Recognition of Interleukin-3 by a Nanobody: Side-Chain Replacements at a Helical Face

The target is interleukin-3 from Microchiroptera, the smaller bats. Interleukin-3 is a helical cytokine that supports the growth of blood-forming cells. The chain considered here may be one domain of the protein.

Target sequence: MSSLPVLHVLLLLLALHAPRAQGQPLRTQSTENYDNIIEEIMGILNESTVPPEQHTMDPNEIPVLMEGNLWLNLDAFLNATNNFKEKGMKIKANLEKFKQLLPTPTSEEKTIDINGWHDFQKKLTMYLARLKQSGWF

The binder is a nanobody, a single antibody domain of 119 residues that meets its target through three loops, CDR1, CDR2 and CDR3, with some help from the framework between them.

Starting binder sequence: QVQLVESGGGLVQAGGSLRLSCTASGRTSPIRFTAWFRQAPGKEREFLATVSVGGDIKYYMDSVKGRFTISRDKGKNTVYLQMDSLKPEDTAVYYCTATFSRDSNDSYWGQGTQVTVSS

This is the structural model for those sequences.
């Protein structure tokens, strides 16, 4: 009785039964590994061999990104991928897999603006970190 | 009138630690969202870290991840930045920001606190 620690099994069961956002049905049968999808996106974002320019953020954008509607911000990132050619196409294919995971919005909310590749890279990295902490998967 | 006051800056040797605090006054509504920035001489203001209103969701820029810890005291409208393993490159004026609404342009800045890390 020692091949799988009871703590690890309990943590997995708790993660599977964690409360979800109001109004979302339990999604029990996804073949997607969302952590791997995020890792693939992060790999594409970090392919630059030139260090990215250091940029500040507008502090008014941080709450929209970190607490705003996940579906609406995802849609904004998806639209922005059209500006980044091959990297954009690869990221879009991976990001679209989250759209059916997230509840559709019930009202209009402010969404993020994205101004160029380095802004996209920074903001999407923050969004994905939030998404991993959200408990949706 | 809202005011943010940073404190806890000072002179410290490389490898040392400091804990910055940021307290909001002049408003009874809780801080909804907050972040820390810094500005070194001759450089643009740099975003460092943020924490959600519930304290559960945090984000750190790579330059400080693993060394800095953002936290908040829900009862006091106070936000902290614990800075460990400090390097001379961390020398800057450190600023906190706060917003009281997700969807407004009503972010506020403190006046800053100087952190100087000597080698």
């Amino acid at each position: 009785m020692s091949s799988l620690p009871v703590l690890h099994v309990l943590l997995l069961l708790l993660a599977l039964h964690a409360p979800r956002a109001q109004g979302q049905p339990l999604r029990t049968q996804s073949t997607e590994n969302y952590d791997n999808i995020i890792e693939e996106i992060m790999g594409i974002l970090n392919e630059s061999t030139v260090p990215p320019e250091q940029h500040t953020m507008d502090p008014n954008e941080i709450p929209v990104l970190m607490e705003g509607n996940l579906w609406l911000n995802l849609d904004a990132f998806l639209n922005a991928t059209n500006n980044f050619k091959e990297k954009g196409m690869k990221i879009k294919a991976n990001l679209e897999k989250f759209k059916q995971l997230l509840p559709t919005p019930t009202s209009e909310e402010k969404t993020i603006d994205i101004n160029g590749w380095h802004d996209f890279q920074k903001k999407l990295t923050m969004y994905l970190a939030r998404l991993k902490q959200s408990g949706w998967f | 009138q809202v005011q943010l006051v940073e404190s806890g800056g000072g002179l410290v040797q490389a490898g040392g630690s400091l804990r910055l605090s940021c307290t909001a006054s002049g408003r009874t509504s809780p801080i909804r969202f907050t972040a820390w920035f810094r500005q070194a001489p001759g450089k643009e203001r740099e975003f460092l870290a943020t924490v959600s209103v519930g304290g559960d969701i945090k984000y750190y820029m790579d330059s400080v991840k693993g060394r800095f810890t953002i936290s908040r005291d829900k009862g006091k409208n106070t936000v902290y930045l614990q800075m460990d393993s400090l390097k001379p490159e961390d020398t800057a004026v450190y600023y906190c920001t706060a917003t009281f609404s997700r969807d407004s342009n009503d972010s506020y800045w403190g006046q800053g606190t100087q952190v100087t890390v000597s080698s």

Residues are counted straight along each chain as shown, so the nanobody numbers differ from those of standard antibody schemes. All structures and effects described here are computed by a prediction model, not measured, and real binding may differ.

The site on the target is built from helical segments and adjoining loops. Its nonpolar part includes Met57, Pro59, Ile62, Pro63, Met66 and Met126. Polar and charged groups lie among and around these, notably Asn60, Glu67, Glu109, Arg130 and Gln133. In the starting model, the binder's CDR1 residue Phe33 lies against Ile62, Pro63, Met66 and Glu67 of the target. CDR2 reaches Glu67 through Val53 and the Met126 region through Tyr59, while CDR3 covers Pro59, Asn60 and Pro63. The framework residues Phe37, Phe47 and Trp109 add further nonpolar contact. Each variant below is compared with the running best, which at the outset is the starting binder.

1. The first variant carries S107A, in CDR3. The S107A variant's engagement with the target likely intensifies, and it becomes the running best. Ser107 rests against the target's Pro59 and bonds to Asn60 twice, once through its backbone and once through its side chain. Ala107 keeps the Pro59 contact and the backbone hydrogen bond, and gives up only the side-chain one. A plausible reading is that the hydroxyl's bond repays little of the cost of burying a polar group, so a small nonpolar side chain serves at least as well.

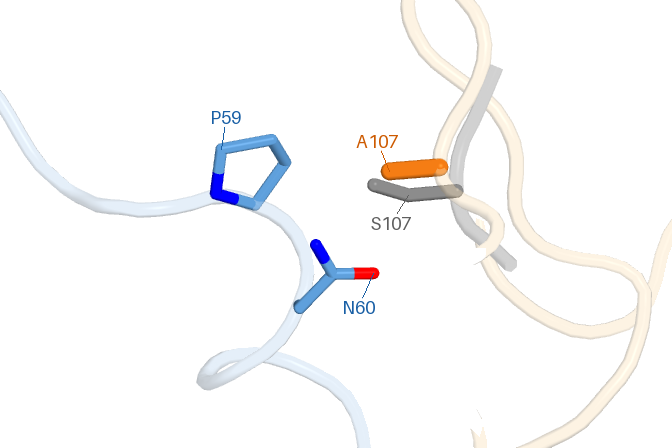
Close-up of S107A with the target's Pro59 and Asn60; the old side chain is gray, the new one orange and the target's residues blue. In every panel, a dashed line is a polar contact in that particular model; the discussion ignores those that don't recur across predictions.

2. The next variant combines T97K and D106M, both in CDR3. The T97K/D106M variant should bind the target far less tightly than the running best, which therefore stands. Before the change, Thr97 sits against the target's Pro59, and the backbone of Asp106 hydrogen-bonds to Asn60. Afterwards the model cannot place either new residue with confidence, so neither contact can be relied on. Lysine is long and charged, and it may be a poor replacement for a compact threonine facing a proline. The two mutations arrive together, however, and the loss cannot be assigned to either alone.

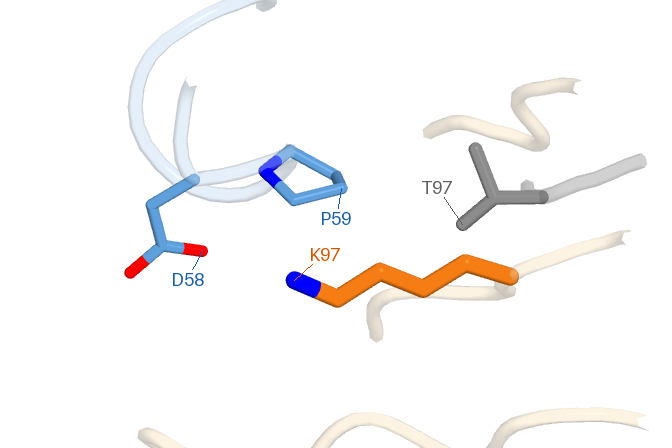
Close-up of T97K with the target's Asp58 and Pro59.

3. Here F33Y in CDR1 is joined by R102W in CDR3. Swapped into the running best, the F33Y/R102W change is predicted to impair binding to the target, and it is not carried forward. Phe33 touches Ile62, Pro63, Met66 and Glu67 of the target, whereas Tyr33 keeps only Ile62 and Pro63. Arg102 lies on Pro63, hydrogen-bonds through its side chain to the backbone of Glu67 and forms a salt bridge with Glu109. Trp102 makes only slight contact with Pro63 and Lys110. The salt bridge between the binder's Arg32 and the target's Glu67 also disappears. Tryptophan carries no charge with which to answer Glu109, which probably contributes, though the pair does not reveal each mutation's share.

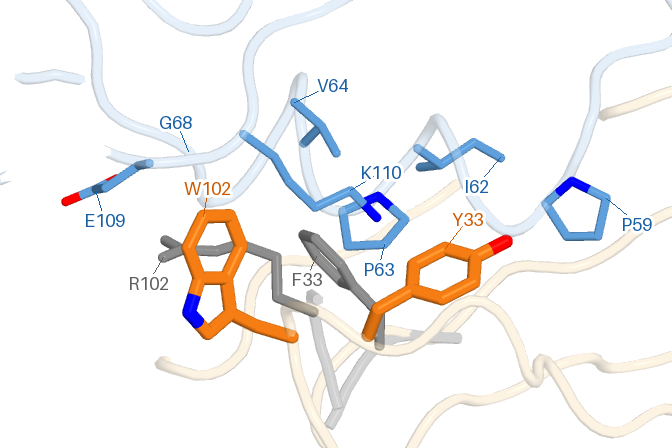
Close-up of F33Y/R102W with the target's Pro59, Ile62, Pro63, Val64, Gly68, Glu109 and Lys110.

4. This variant places two threonines side by side in CDR2, through S52T and V53T. Curator note — with S52T/V53T in place, the binder plausibly binds the target better, and it becomes the running best. Ser52 makes only marginal contact with the target's Glu67, while Thr52 lies against both Met66 and Glu67. Val53 touches Glu67 and holds it by a backbone hydrogen bond. Thr53 keeps that bond and adds one from its side chain. There are losses elsewhere: the Arg32 salt bridge with Glu67 and the Asp106 backbone hydrogen bond to Asn60 are both gone. Threonine offers a methyl group and a hydroxyl together, which may suit a spot where a methionine adjoins a glutamate. The benefit belongs to the pair, since neither mutation is tried alone.

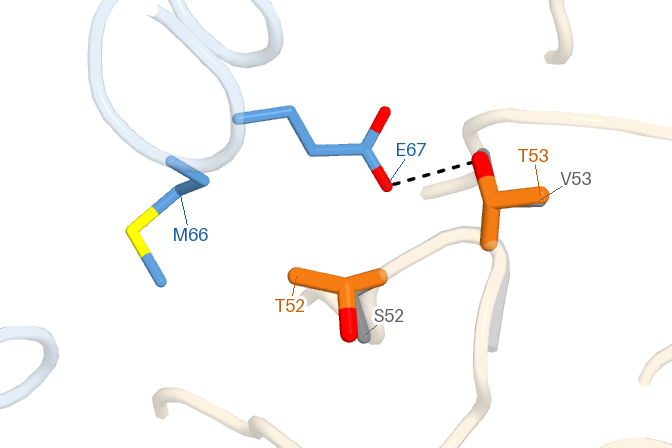
Close-up of S52T/V53T with the target's Met66 and Glu67.

5. The mutation Y59E falls at the far end of CDR2. [Y59E] binding outlook: likely negative, and by a large margin, so the running best is retained. Tyr59 spreads over Met66, Met126 and Ala129 of the target. Glu59 touches only Met126. The Arg32 salt bridge with the target's Glu67 reappears, but it evidently does not make up the predicted loss. The likely reason is that a negatively charged side chain replaces a broad aromatic ring on a largely nonpolar patch.

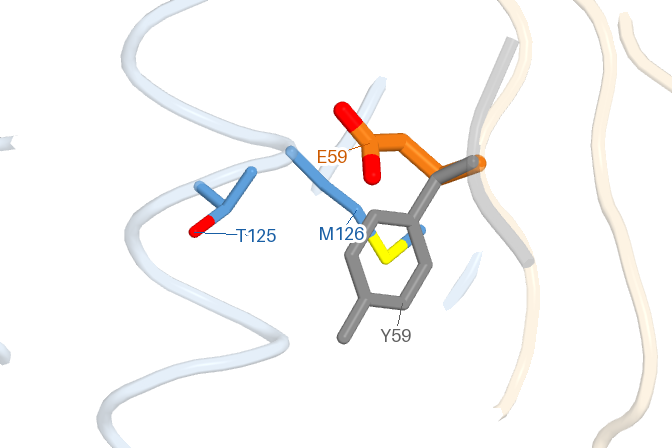
Close-up of Y59E with the target's Thr125 and Met126, the old binder laid onto the new pose.

6. Position 33 of CDR1 now receives an arginine, F33R. The F33R mutation is predicted to compromise affinity for the target severely, and it is set aside. In the running best, Phe33 lies against the target's Ile62, Pro63 and Met66. The model finds no trustworthy placement for Arg33, so its new contacts cannot be described. Although Glu67 is part of this site, the immediate neighbors of Phe33 are nonpolar, and a charged side chain probably pays heavily to be buried among them.

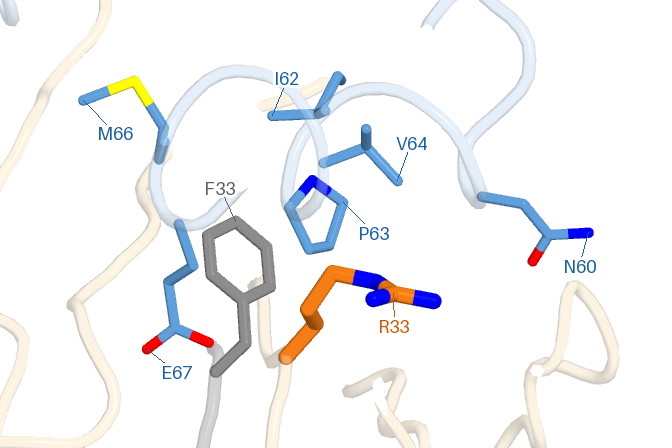
Close-up of F33R with the target's Asn60, Ile62, Pro63, Val64, Met66 and Glu67.

7. Tyrosine returns to position 33 as F33Y, this time with K58N in CDR2. The F33Y/K58N variant's engagement with the target likely remains steady, and the running best is unchanged. Tyr33 gives up the contacts of Phe33 with Ile62 and Met66, keeps Pro63, and both touches and hydrogen-bonds to Glu67. Asn58 preserves the backbone hydrogen bond that Lys58 makes to the target's Gln133. Elsewhere, Arg102 regains Pro63 and its salt bridge with Glu109, and Asn105 settles against Asn60. The polar contact of Tyr33 may offset its lost nonpolar ones, but any separate effect of K58N remains hidden.

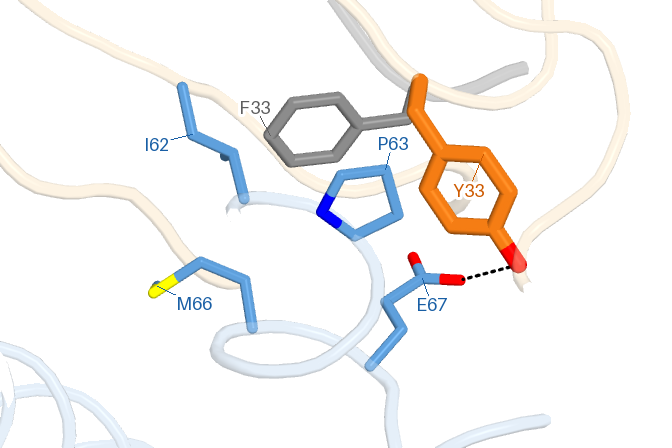
Close-up of F33Y with the target's Ile62, Pro63, Met66 and Glu67.

8. Glutamine enters CDR1 as F33Q, along with T50I at the start of CDR2. The F33Q/T50I variant should bind the target far less tightly than the running best, and it is not adopted. Of the three target residues that Phe33 covers, Gln33 retains only Pro63. Ile50 touches the same Ile62 and Met66 as Thr50 did. The backbone hydrogen bond between the binder's Phe47 and the target's His55 is lost as well. The contacts cast more suspicion on glutamine, a polar side chain facing nonpolar neighbors, but the pairing leaves the question open.

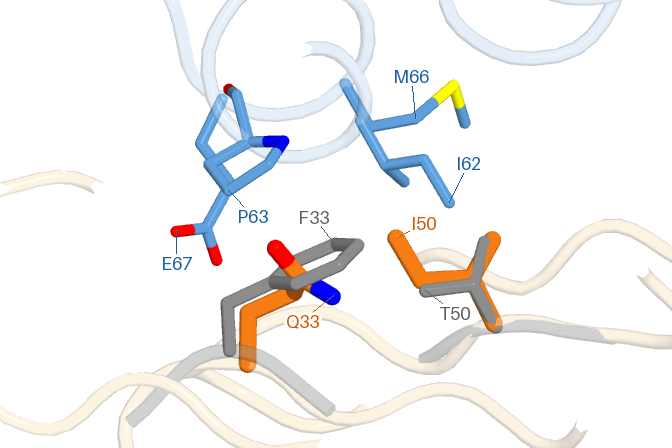
Close-up of F33Q/T50I with the target's Ile62, Pro63, Met66 and Glu67.

9. A larger aromatic residue takes the same CDR1 position in F33W. Swapped into the running best, the F33W change is not predicted to alter binding to the target appreciably, and the running best stands. Trp33 keeps the contacts of Phe33 with Ile62 and Pro63, loses Met66 and gains Pro59. One nonpolar neighbor is thus exchanged for another, which is consistent with an even result.

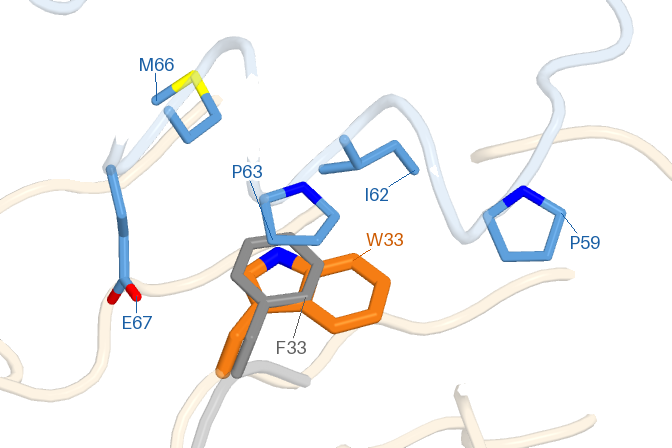
Close-up of F33W with the target's Pro59, Ile62, Pro63, Met66 and Glu67.

10. The mutation D106I replaces an acidic residue of CDR3 with a nonpolar one. Curator note — with D106I in place, the binder plausibly binds the target about the same, and the running best is kept. Asp106 has only a faint contact with the target's Asn60 in this model, and Ile106 has no more. A side chain so little engaged probably has little influence, whatever its chemistry.

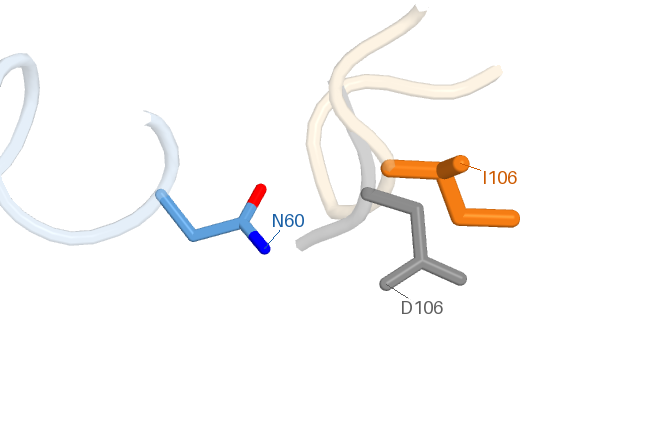
Close-up of D106I with the target's Asn60.

11. Position 33 now takes a small branched residue, F33V. [F33V] binding outlook: likely positive, and this variant becomes the running best. Val33 touches Pro63 and Glu67 of the target but no longer Ile62 or Met66, while the CDR3 residue Thr99 gains a contact with Pro63. On contacts alone the improvement is not well explained, since the new side chain covers less of the target than the old. Possibly the smaller residue allows a better fit around Pro63 while remaining nonpolar.

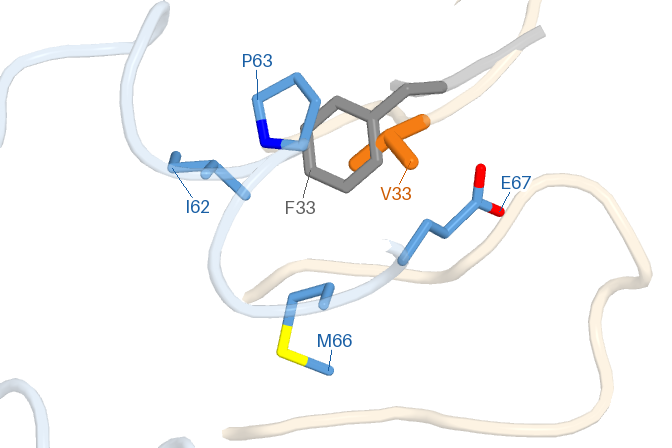
Close-up of F33V with the target's Ile62, Pro63, Met66 and Glu67.

12. Two CDR2 positions change together in T50F and T53H. The T50F/T53H mutation is predicted to compromise affinity for the target, and it is not carried forward. Phe50 still lies against Ile62 and Met66, as Thr50 did. His53 only grazes Glu67, and both hydrogen bonds made there by Thr53 are gone. Thr52 also loses its contact with Met66. The visible deficit is thus around Glu67 and Met66, but the contacts do not show which mutation causes it.

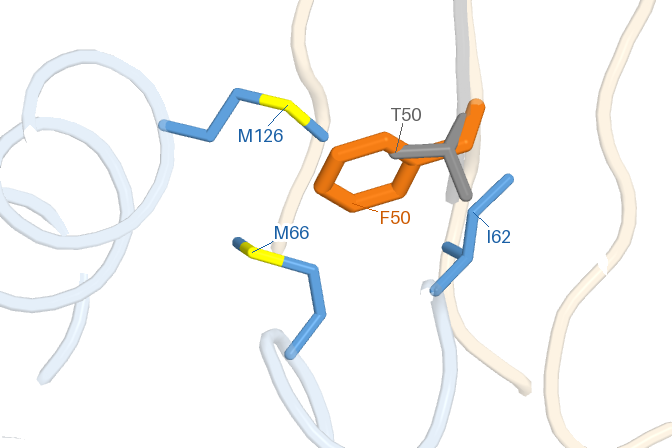
Close-up of T50F with the target's Ile62, Met66 and Met126.

13. A phenylalanine replaces a glycine of CDR2 in G54F. The G54F variant's engagement with the target likely remains steady, and the running best does not change. Gly54 has a marginal contact with the target's Glu67, and so does Phe54. Both hydrogen bonds from Thr53 to Glu67 vanish, yet no clear penalty is predicted. The contacts do not explain this balance, and it warns against reading the loss of those bonds as a sufficient cause of weaker predicted binding.

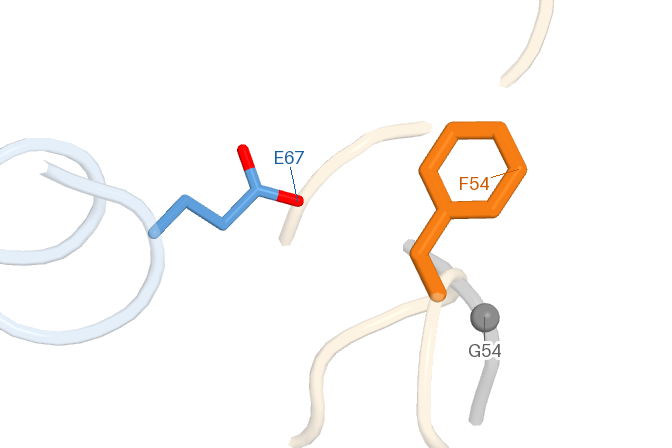
Close-up of G54F with the target's Glu67.

14. This variant pairs G54S in CDR2 with T99N in CDR3. The G54S/T99N variant should bind the target about as well as the running best, which is retained. Ser54 meets Glu67 as lightly as Gly54 does, and Asn99 keeps the contact of Thr99 with Pro63. With both contacts essentially conserved, a level result is unsurprising, although opposing small effects could be concealed.

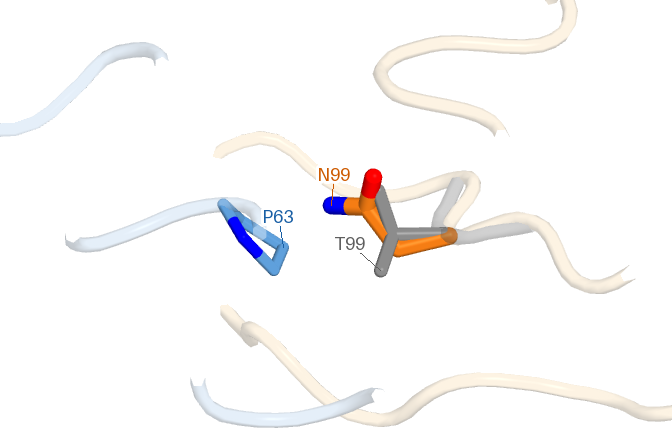
Close-up of T99N with the target's Pro63.

15. Both mutations here lie in CDR2: T50E and D56T. Swapped into the running best, the T50E/D56T change is predicted to impair binding to the target severely, and the running best stands. Thr50 sits against Ile62 and Met66 of the target, and Asp56 has a faint contact with Gln133. The model places neither Glu50 nor Thr56 reliably. A negative charge set against isoleucine and methionine is the more likely source of trouble, but the two mutations are not separated.

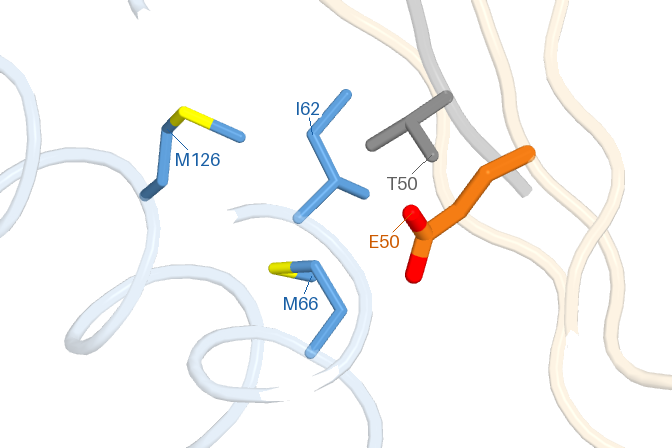
Close-up of T50E with the target's Ile62, Met66 and Met126.

The overall best is therefore the F33V variant, which combines four mutations relative to the starting binder: F33V, S52T, V53T and S107A. It is predicted to bind far better than the start, and its modelled interface is confident.

Final binder sequence: QVQLVESGGGLVQAGGSLRLSCTASGRTSPIRVTAWFRQAPGKEREFLATVTTGGDIKYYMDSVKGRFTISRDKGKNTVYLQMDSLKPEDTAVYYCTATFSRDSNDAYWGQGTQVTVSS

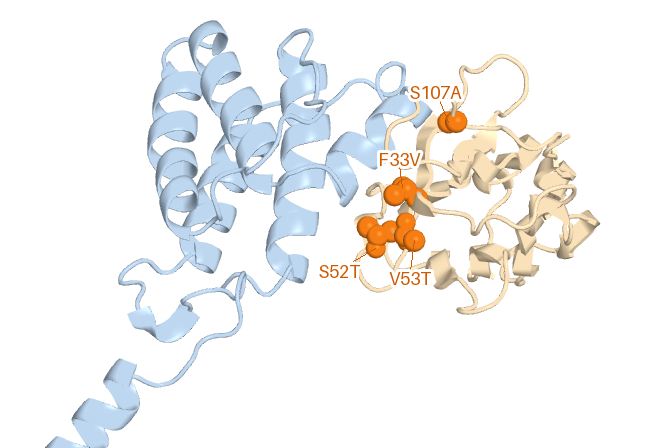
The whole final complex, with the target pale blue, the binder pale orange and the side chains that differ from the start shown as orange spheres.

For this face of interleukin-3, the predictions favor a mostly nonpolar binder surface with a few well-placed polar groups. At position 33, facing Pro63, they favor valine. Tryptophan is tolerated, and tyrosine appears tolerable in one of its two combinations. Arginine is strongly disfavored, as is glutamine, though the latter is seen only alongside T50I. Position 59, over Met126 and Ala129, calls for a broad aromatic such as tyrosine and not an acid. Position 50, against Ile62 and Met66, is best left as threonine: glutamate there coincides with a severe predicted loss, and isoleucine and phenylalanine appear only in weaker pairs.

Beside Met66 and Glu67, threonines at 52 and 53 are favored as a pair. Near Pro59 and Asn60, position 107 suits a small alanine whose backbone still bonds to Asn60. Position 97 is safer with a compact threonine than with lysine, and position 102 with arginine than with tryptophan, although both cautions rest on paired mutations. Positions 54 and 106 seem permissive, and asparagine is accepted at 99 in the one pair that contains it. Phe37, Phe47 and Trp109 supply nonpolar framework contacts in the final model, but no replacement there is tested. Above all, the predictions advise against placing charge on the nonpolar patch, and against judging a mutation by its number of contacts alone.